An isoleucine flanked by two glycines is the most distinctive residue of this site on the Knr4/Smi1-like domain-containing protein. It offers a hydrophobic knob on a loop, near aromatic and acidic residues. The binder was an antibody Fv. All structures and binding effects here were computed, and no binder was made or assayed.

Target: MWKDYFQGISKDCIFSTPATKDEIDKVESLLNVSLPQEFKEIIFETNGVKESGLGLIWPLERIINENKHYRDGVLEEYYMPFGNLVFFADSGIGDLFAFPVAQDGVCRDDVFVWNHINDSRMWVAPSVTTYAEWWLNGNLEI

Starting Fv: VH: EVQLVESGGGLIQPGGSLRLSCAASGLISIISAMSWVRQAPGKGLEWVSVLDIVGRTNYAGSVKGRFTISRDNSKNTLYLQMNSLRAEDTAVYYCARPPSINGSPVWGQGTTVTVSS VL: DIQMTQSPSSLSASVGDRVTITCRASQSRPYFLNWYQQKPGKAPKLLIYAAKKLESGVPSRFSGSGSGTDFTLTISSLQPEDFATYYCQQYLGDGPMTFGPGTKVDIK

Predicted starting complex, target first:
Amino acid sequence: MWKDYFQGISKDCIFSTPATKDEIDKVESLLNVSLPQEFKEIIFETNGVKESGLGLIWPLERIINENKHYRDGVLEEYYMPFGNLVFFADSGIGDLFAFPVAQDGVCRDDVFVWNHINDSRMWVAPSVTTYAEWWLNGNLEI
Amino acid sequence: EVQLVESGGGLIQPGGSLRLSCAASGLISIISAMSWVRQAPGKGLEWVSVLDIVGRTNYAGSVKGRFTISRDNSKNTLYLQMNSLRAEDTAVYYCARPPSINGSPVWGQGTTVTVSS
Amino acid sequence: DIQMTQSPSSLSASVGDRVTITCRASQSRPYFLNWYQQKPGKAPKLLIYAAKKLESGVPSRFSGSGSGTDFTLTISSLQPEDFATYYCQQYLGDGPMTFGPGTKVDIK
């Protein structure tokens, strides 16, 4: 159970109702991507994960809204396009965590952080579950 | 190197209006999430407003409805429009860029707003 | 909304003393808990971020600790340039930034 995994990392994790297949399909259709399998397994158990008020993994509705905002072209004067990223969590200070997207629309399993000050896109973890563990334990390094 | 310079402060009567400016200087026109923070004489720091990267805004309850944060990307300048000013709005106003995971915050030097009869 | 308290509100100490300032937040957000130093007439200066991490260029006599809702700034050996007001601060990325009320450190 993914909920047990997250509670094993931090007892302060808060879970939501599971997402439906239709809700996941809607996100993939609207963003024209295939989300990582492990991420979908988590979302089928809990539509987002909060820890001590932090959005550790965003619920699907937020993923849609945030990615549509970043992909609408308004920011392209200042940043490289965002179509190669799917944002799924924030750092709480403006930097965002993302799955990279391959040319066929398939998200990779690894996690990058987007630095909103200098537009860097840096690898930070090999999977969403490793990201969550390292972030909550203070071991995520940039 | 990014520097923030506030301007537009001054003496104003209650009920009046002022617009503060925060010019970001340096080589890059990229605008990050930006905040206004104020400090009344002899008091602590109080957050006033934030404008995030995608243009969403939020305000402290004490200023909501009277203050408006905005940005002119072509001028790399953040604004705070202050209407219906009250004596309790008297403060030094700072603009600030918060830190990123691997970047330091930037604070301006502040501009003073005095609201008195 | 996050509410913050600090203790003590002021203190006096001698050069060389160990100084401890505490901050209590209404919510546990250690990644977003910062400590600032402010001297009269100057903008705030970041000392500690993510509760424990020392900002570049800050002397090693400053340290942060704590978890959950209770956080501590420690100055291991107070220097004359350290008298200032110290603020804890939590940044809530899509909501308000919250500062503690401050702790004034005076040299005896």

Numbering runs sequentially along each chain. Binder residues are marked heavy or light, and unmarked residues belong to the target. At the start, light Phe32 and light Tyr91 lay against that isoleucine, Ile93, while heavy CDR3 reached Trp135 and Ile117 and heavy CDR2 met the helix bearing Glu66. Each design was made from, and compared with, the best so far, called the template.

## Design 1

Heavy R97K + light D94T changed an arginine resting on Ile117 and an aspartate paired with Arg62. The design ranked worse. No reliable pose emerged. Threonine cannot form the salt bridge and lysine lacks arginine's flat tip, so either edit may have contributed.

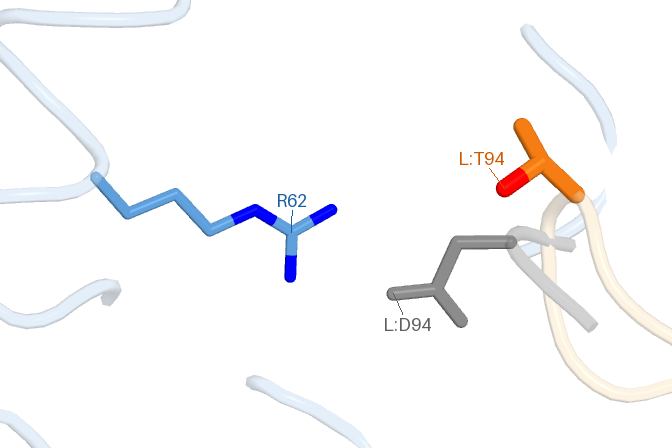
Light D94T is overlaid on the template's pose near Arg62, with the old side chain gray, the new one orange and the target blue. Only one of the repeated predictions is pictured each time, with dashes for its possible hydrogen bonds; the text follows the consensus of the predictions, so the two can differ.

## Design 2

In heavy I30V + S32D + R97W + light L92R, heavy Arg97 had touched Ile117, heavy Ser32 had grazed Tyr79, His116 and Ile117, and the other two had lacked steady partners. The predicted loss was large. The complex could not be placed confidently; a new charge or a bulky indole may have fitted poorly near Ile117.

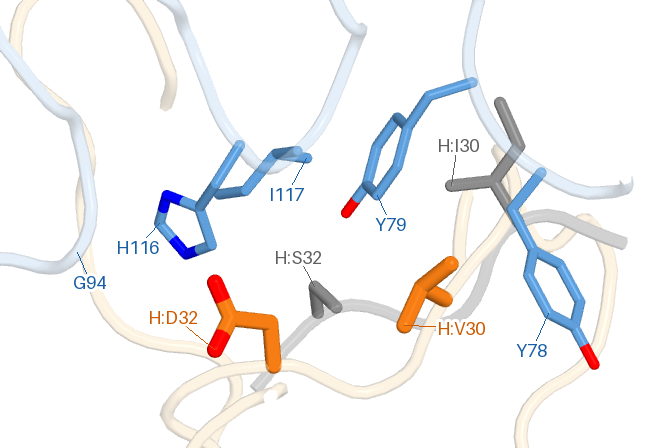
Heavy S32D and I30V are shown with Tyr78, Tyr79, His116 and Ile117.

## Design 3

Heavy I101Y + light S28G + R29Y + F32T altered both chains. Heavy Ile101 had lain against Ser91, Asp95, Trp135 and Ile142, and light Phe32 against Leu54 and Ser91 through Ile93; light Ser28 and light Arg29 had brushed Ser52. The calculation disfavored the design. Its pose was uncertain, perhaps because two hydrophobic contacts were reshaped at once.

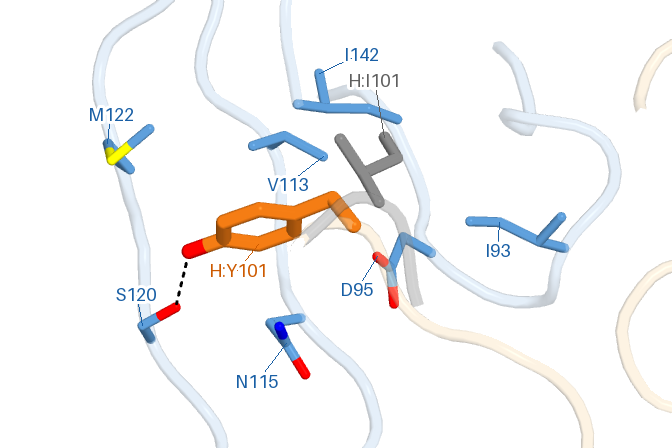
Heavy I101Y is shown with Ile93, Asp95, Val113 and Ile142.

## Design 4

The edits were heavy V54R + P98I + S100G + I101L. Heavy Val54 had touched His69 and Tyr70, heavy Pro98 had skimmed Ile93 and Ile117, heavy Ser100 had hydrogen-bonded to Asn115, and heavy Ile101 had occupied the patch by Trp135. By the model, this design was more likely to bind, and it became the template.

Heavy Arg54 formed a salt bridge with Glu66 and a hydrogen bond to His69. Heavy Ile98 and heavy Leu101 both reached Ile93, the leucine also keeping its predecessor's contacts. Charge pairing and fuller hydrophobic cover plausibly outweighed the lost serine bond, though no edit was isolated.

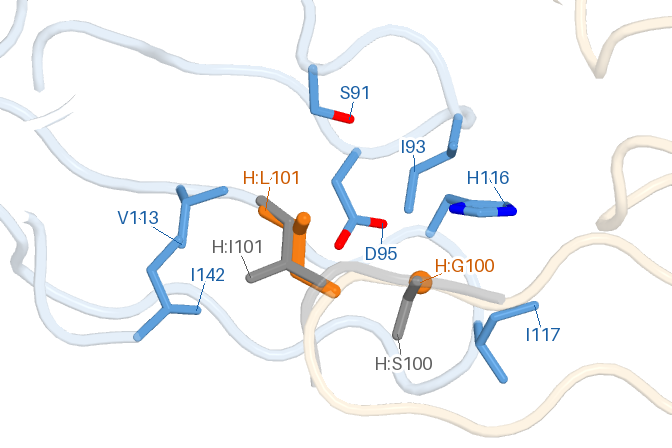
Heavy I101L and S100G are shown with Ile93, Asp95, Ile117 and Ile142.

## Design 5

Heavy L27F + S32L + G100N + light Y31N enlarged three residues and shrank one. Heavy Leu27 had touched Tyr78, while heavy Ser32 and heavy Gly100 had sat near His116 and Ile117. Light Tyr31 had packed on Trp135 and hydrogen-bonded to the backbone from Gly138 to Leu140. The predicted effect was strongly negative. With no dependable pose, crowding and the missing ring were only possible explanations.

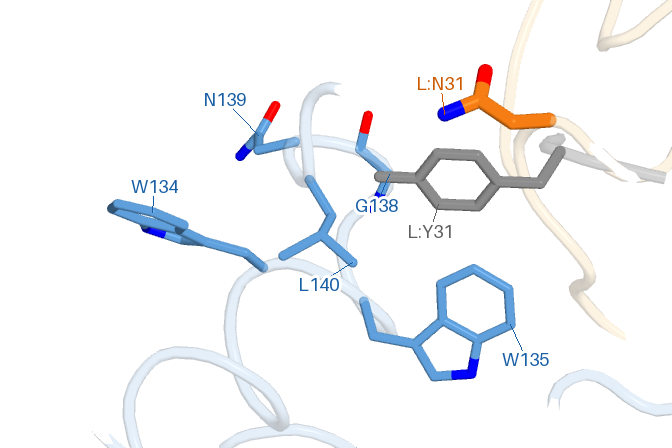
Light Y31N is overlaid on the template's pose beside Trp135, Gly138 and Leu140.

## Design 6

Heavy A33V + light F32L replaced an alanine just short of His116 and a phenylalanine against Ser91, Ile93 and Trp135. A predicted gain followed, and both edits were carried forward. Heavy Val33 packed on His116, while light Leu32 kept only Ile93. Light Tyr31 gained Ile142, although heavy CDR1 lost some contact with Tyr78 and Tyr79. The valine may have filled a gap, or the smaller leucine may have let its neighbors settle.

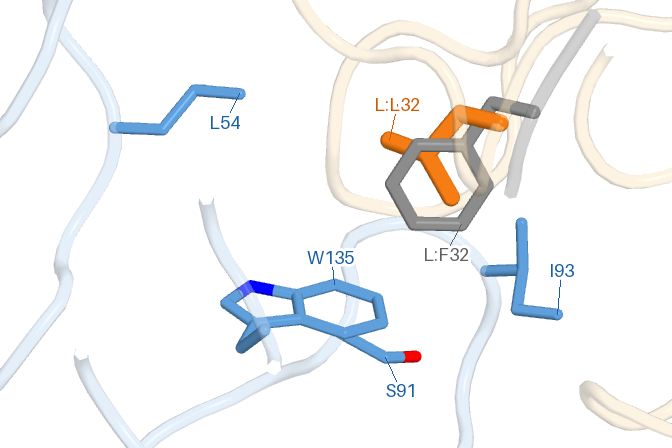
Light F32L is shown with Leu54, Ser91, Ile93 and Trp135.

## Design 7

Heavy P99E + light K52D put acids in place of a proline grazing Ile93, His116 and Ile117 and a lysine with no stable partner. The design ranked far worse. No trustworthy pose was found, and the sparse original contacts did not explain the result.

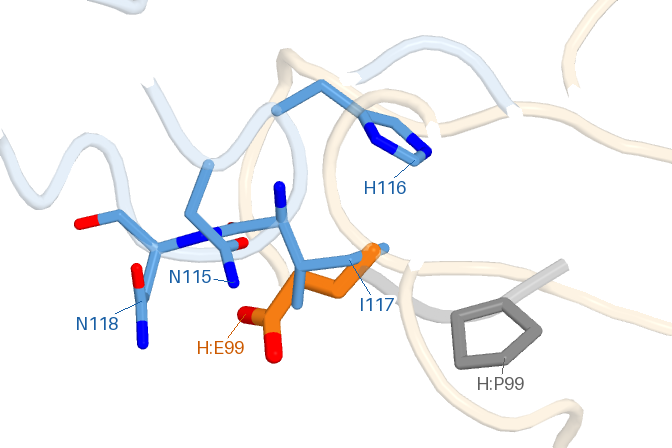
Heavy P99E is overlaid on the template's pose near His116 and Ile117.

## Design 8

Heavy I31D + R54Y + light R29V + Y31D changed four contact residues. Heavy Ile31 had touched Tyr78, heavy Arg54 had paired with Glu66, light Arg29 had paired with Glu51, and light Tyr31 had covered Trp135. The model judged binding much less likely. The pose was unresolved, but removing both arginines and adding acids probably suited this acidic target poorly.

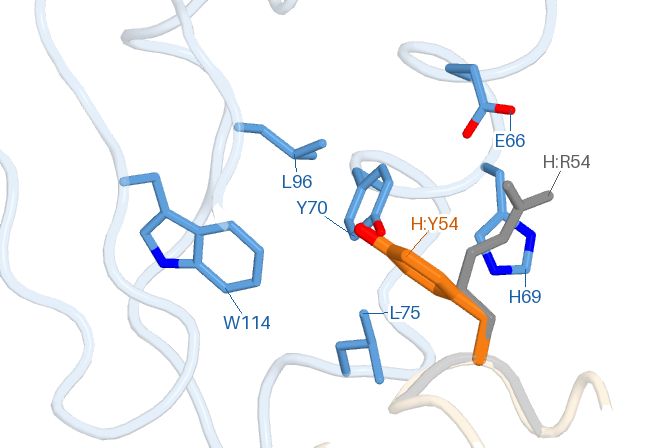
Heavy R54Y is overlaid on the template's pose by Glu66, His69 and Tyr70.

## Design 9

In light Y31F + K53N + G93P + D94P, the tyrosine had packed on Trp135 and bonded to the Leu140 backbone. The lysine had lacked a steady contact, and the other two had brushed Gly92. The calculation strongly disfavored this set and gave no firm pose. Phenylalanine lacks the hydrogen-bonding hydroxyl, but consecutive prolines could equally have distorted light CDR3.

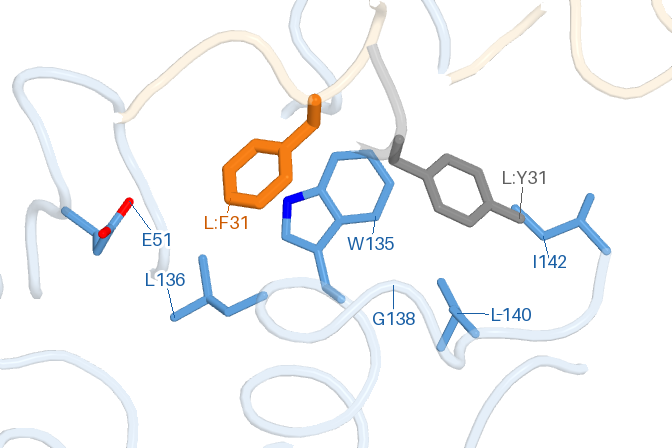
Light Y31F is overlaid on the template's pose by Trp135, Gly138 and Leu140.

## Design 10

Heavy I30R + light K52D changed two residues without steady target contacts. The result was a large predicted loss, with no convincing pose. Contacts offered no explanation. Light K52D, shared with design 7, came under suspicion, possibly for adding negative charge, but it was never tried alone.

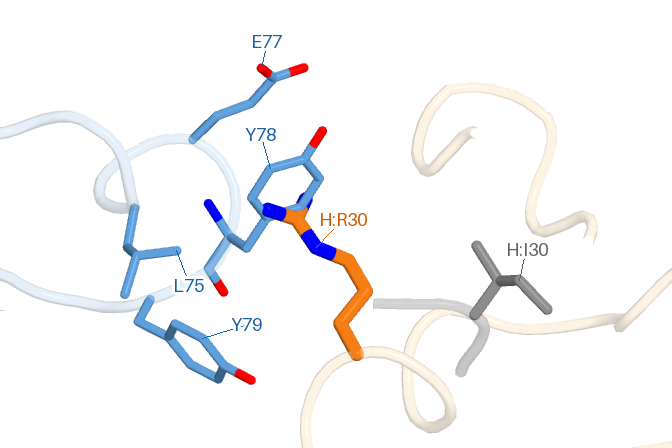
Heavy I30R is overlaid on the template's pose near Glu77, Tyr78 and Tyr79.

## Design 11

Heavy R54K + light Y31W exchanged the arginine at Glu66 and His69 and the tyrosine at Trp135 and Leu140 for similar residues. The predicted effect was negative. Heavy Lys54 kept the salt bridge but lost the His69 hydrogen bond. Light Trp31 kept most of the packing but lost the bond to Leu140. Charge and aromatic bulk apparently did not suffice without those bonds.

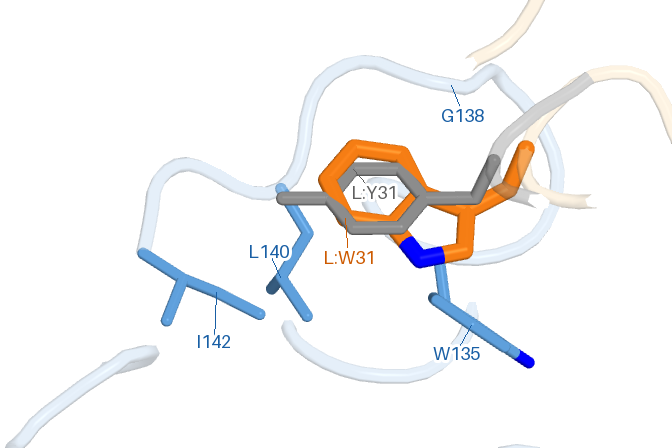
Light Y31W is shown with Trp135, Gly138, Leu140 and Ile142.

## Design 12

Heavy R54V + P99E + light P30I + L92H replaced the arginine paired with Glu66 and three residues that only skirted the target, near Ile117, Leu136 and Gly92 respectively. This design ranked much worse. Heavy Val54 still touched His69 and Tyr70, but the salt bridge was gone and the pose shifted, separating heavy Leu101 from Ser91 and Asp95. The bridge may have helped hold the orientation.

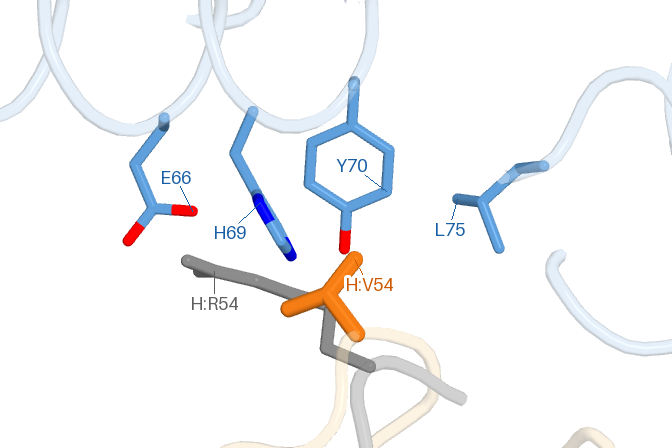
Heavy R54V is shown with Glu66, His69 and Tyr70.

## Design 13

Heavy P99E + light P96T removed two prolines, the first lightly touching Ile93, His116 and Ile117 and the second without a steady partner. The ranking was essentially unchanged, and the template stayed. Heavy Glu99 packed on Ile117, while light Thr96 found no lasting contact. The glutamate thus seemed tolerable, pointing to the accompanying edits in designs 7 and 12.

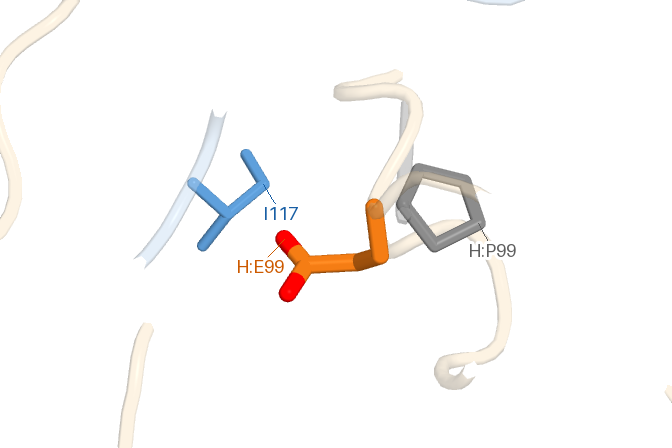
Heavy P99E is shown beside Ile117.

## Design 14

Heavy I98V + light L32F + Y91K + D94Y changed three residues packed on Ile93 and an aspartate near Gly92. Binding became far less likely, by the model. Heavy Val98 and light Lys91 still touched Ile93, but light Phe32 met Leu54, Ser91 and Trp135 instead, and light Tyr94 made only glancing contact. Thinner hydrophobic cover and a charge beside Ile93 were plausible causes.

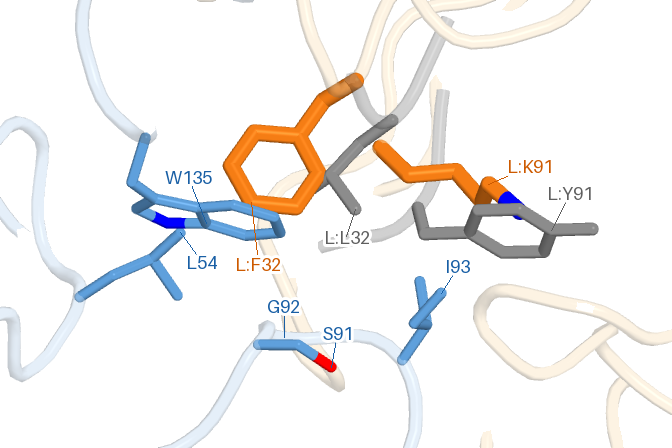
Light L32F and Y91K are shown with Leu54, Ser91, Ile93 and Trp135.

## Design 15

Heavy G100A + light G95N replaced two glycines. The first had hovered near Ile117 and its neighbors, and the second had shared a backbone hydrogen bond with Gly92. The calculation favored this pair, which became the template. Heavy Ala100 packed on Ile117, whereas light Asn95 had no steady contact. The added methyl group, which may also have stiffened the loop, was the likelier source of the gain.

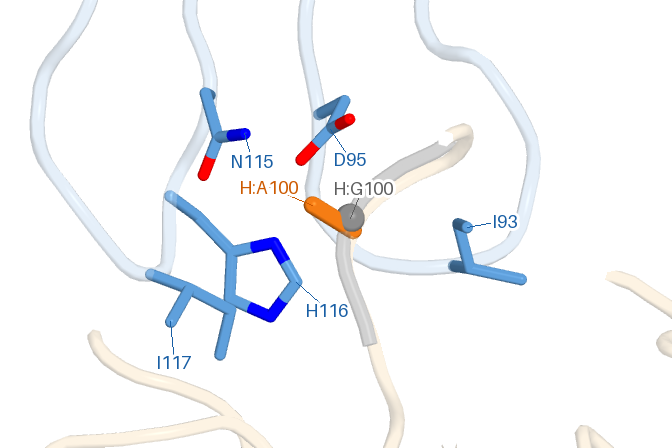
Heavy G100A is shown with Asn115, His116 and Ile117.

## Design 16

The edits were heavy I31V + L101Y + light R29M + G93Y. Heavy Ile31 had touched Tyr78, heavy Leu101 had nestled among Ser91, Ile93, Asp95, Trp135 and Ile142, light Arg29 had paired with Glu51, and light Gly93 had grazed Leu54. The predicted loss was large.

Heavy Tyr101 packed only on Ile142, though its backbone bond to Asp95 survived, and light Met29 lost Glu51. New contacts from heavy Val31 to Tyr79 and light Tyr93 to Ile93 evidently did not compensate. As in design 3, tyrosine may have been too large for the patch by Trp135.

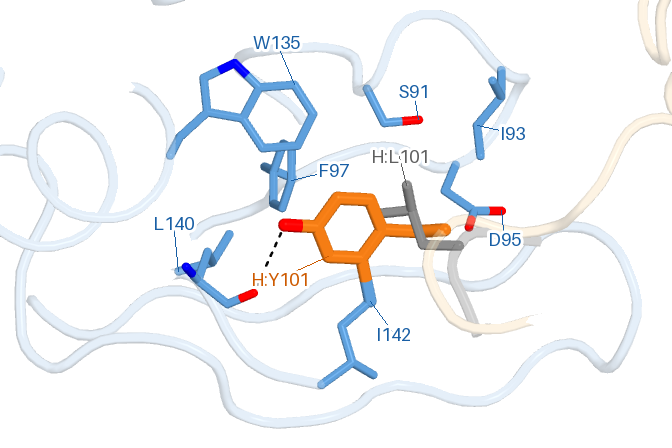
Heavy L101Y is shown with Ser91, Ile93, Asp95, Trp135 and Ile142.

## Design 17

Heavy P99E + A100G changed the proline grazing Ile117 and the alanine packed against it. The design ranked worse. Heavy Glu99 reached Ile117, but heavy Gly100 lost that contact, and light Arg29 lost its bond to the Glu51 backbone. Since heavy P99E had appeared in the neutral design 13, the missing methyl group was the more probable cause.

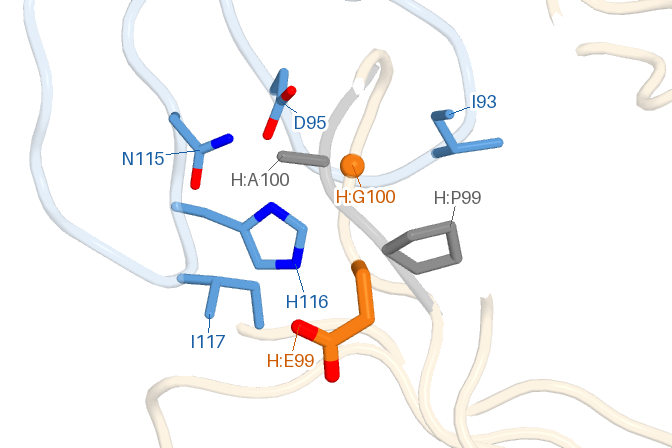
Heavy A100G and P99E are shown with Asn115, His116 and Ile117.

## What the predictions favored

Design 15 was the overall best, ranking far better than the start with a confidently predicted interface. It carried heavy A33V + V54R + P98I + G100A (originally serine) + I101L and light F32L + G95N.

Final Fv: VH: EVQLVESGGGLIQPGGSLRLSCAASGLISIISVMSWVRQAPGKGLEWVSVLDIRGRTNYAGSVKGRFTISRDNSKNTLYLQMNSLRAEDTAVYYCARIPALNGSPVWGQGTTVTVSS VL: DIQMTQSPSSLSASVGDRVTITCRASQSRPYLLNWYQQKPGKAPKLLIYAAKKLESGVPSRFSGSGSGTDFTLTISSLQPEDFATYYCQQYLGDNPMTFGPGTKVDIK

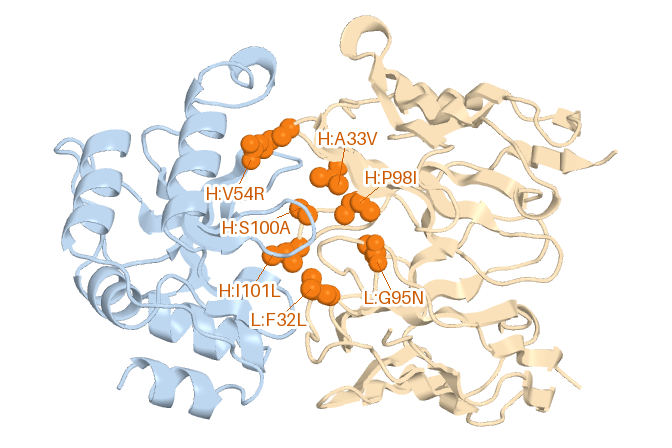
The final complex is shown with the target pale blue, the binder pale orange and side chains differing from the start as orange spheres.

The predictions favored hydrophobic cover for Ile93, supplied by heavy Ile98, heavy Leu101 and light Tyr91, with the leucine also reaching Trp135 and Ile142. Small nonpolar side chains suited His116 and Ile117, as heavy Val33 and heavy Ala100 illustrated. Arginines at heavy 54 and light 29 answered Glu66 and Glu51, and tyrosine at light 31 combined packing on Trp135 with hydrogen bonds to the adjacent backbone.

Because edits came in groups, the warnings remain inferences. The calculations argued against tyrosine at heavy 101, lysine at light 91, aspartate at light 52, and replacing light Tyr31 or the arginines that met the target's glutamates.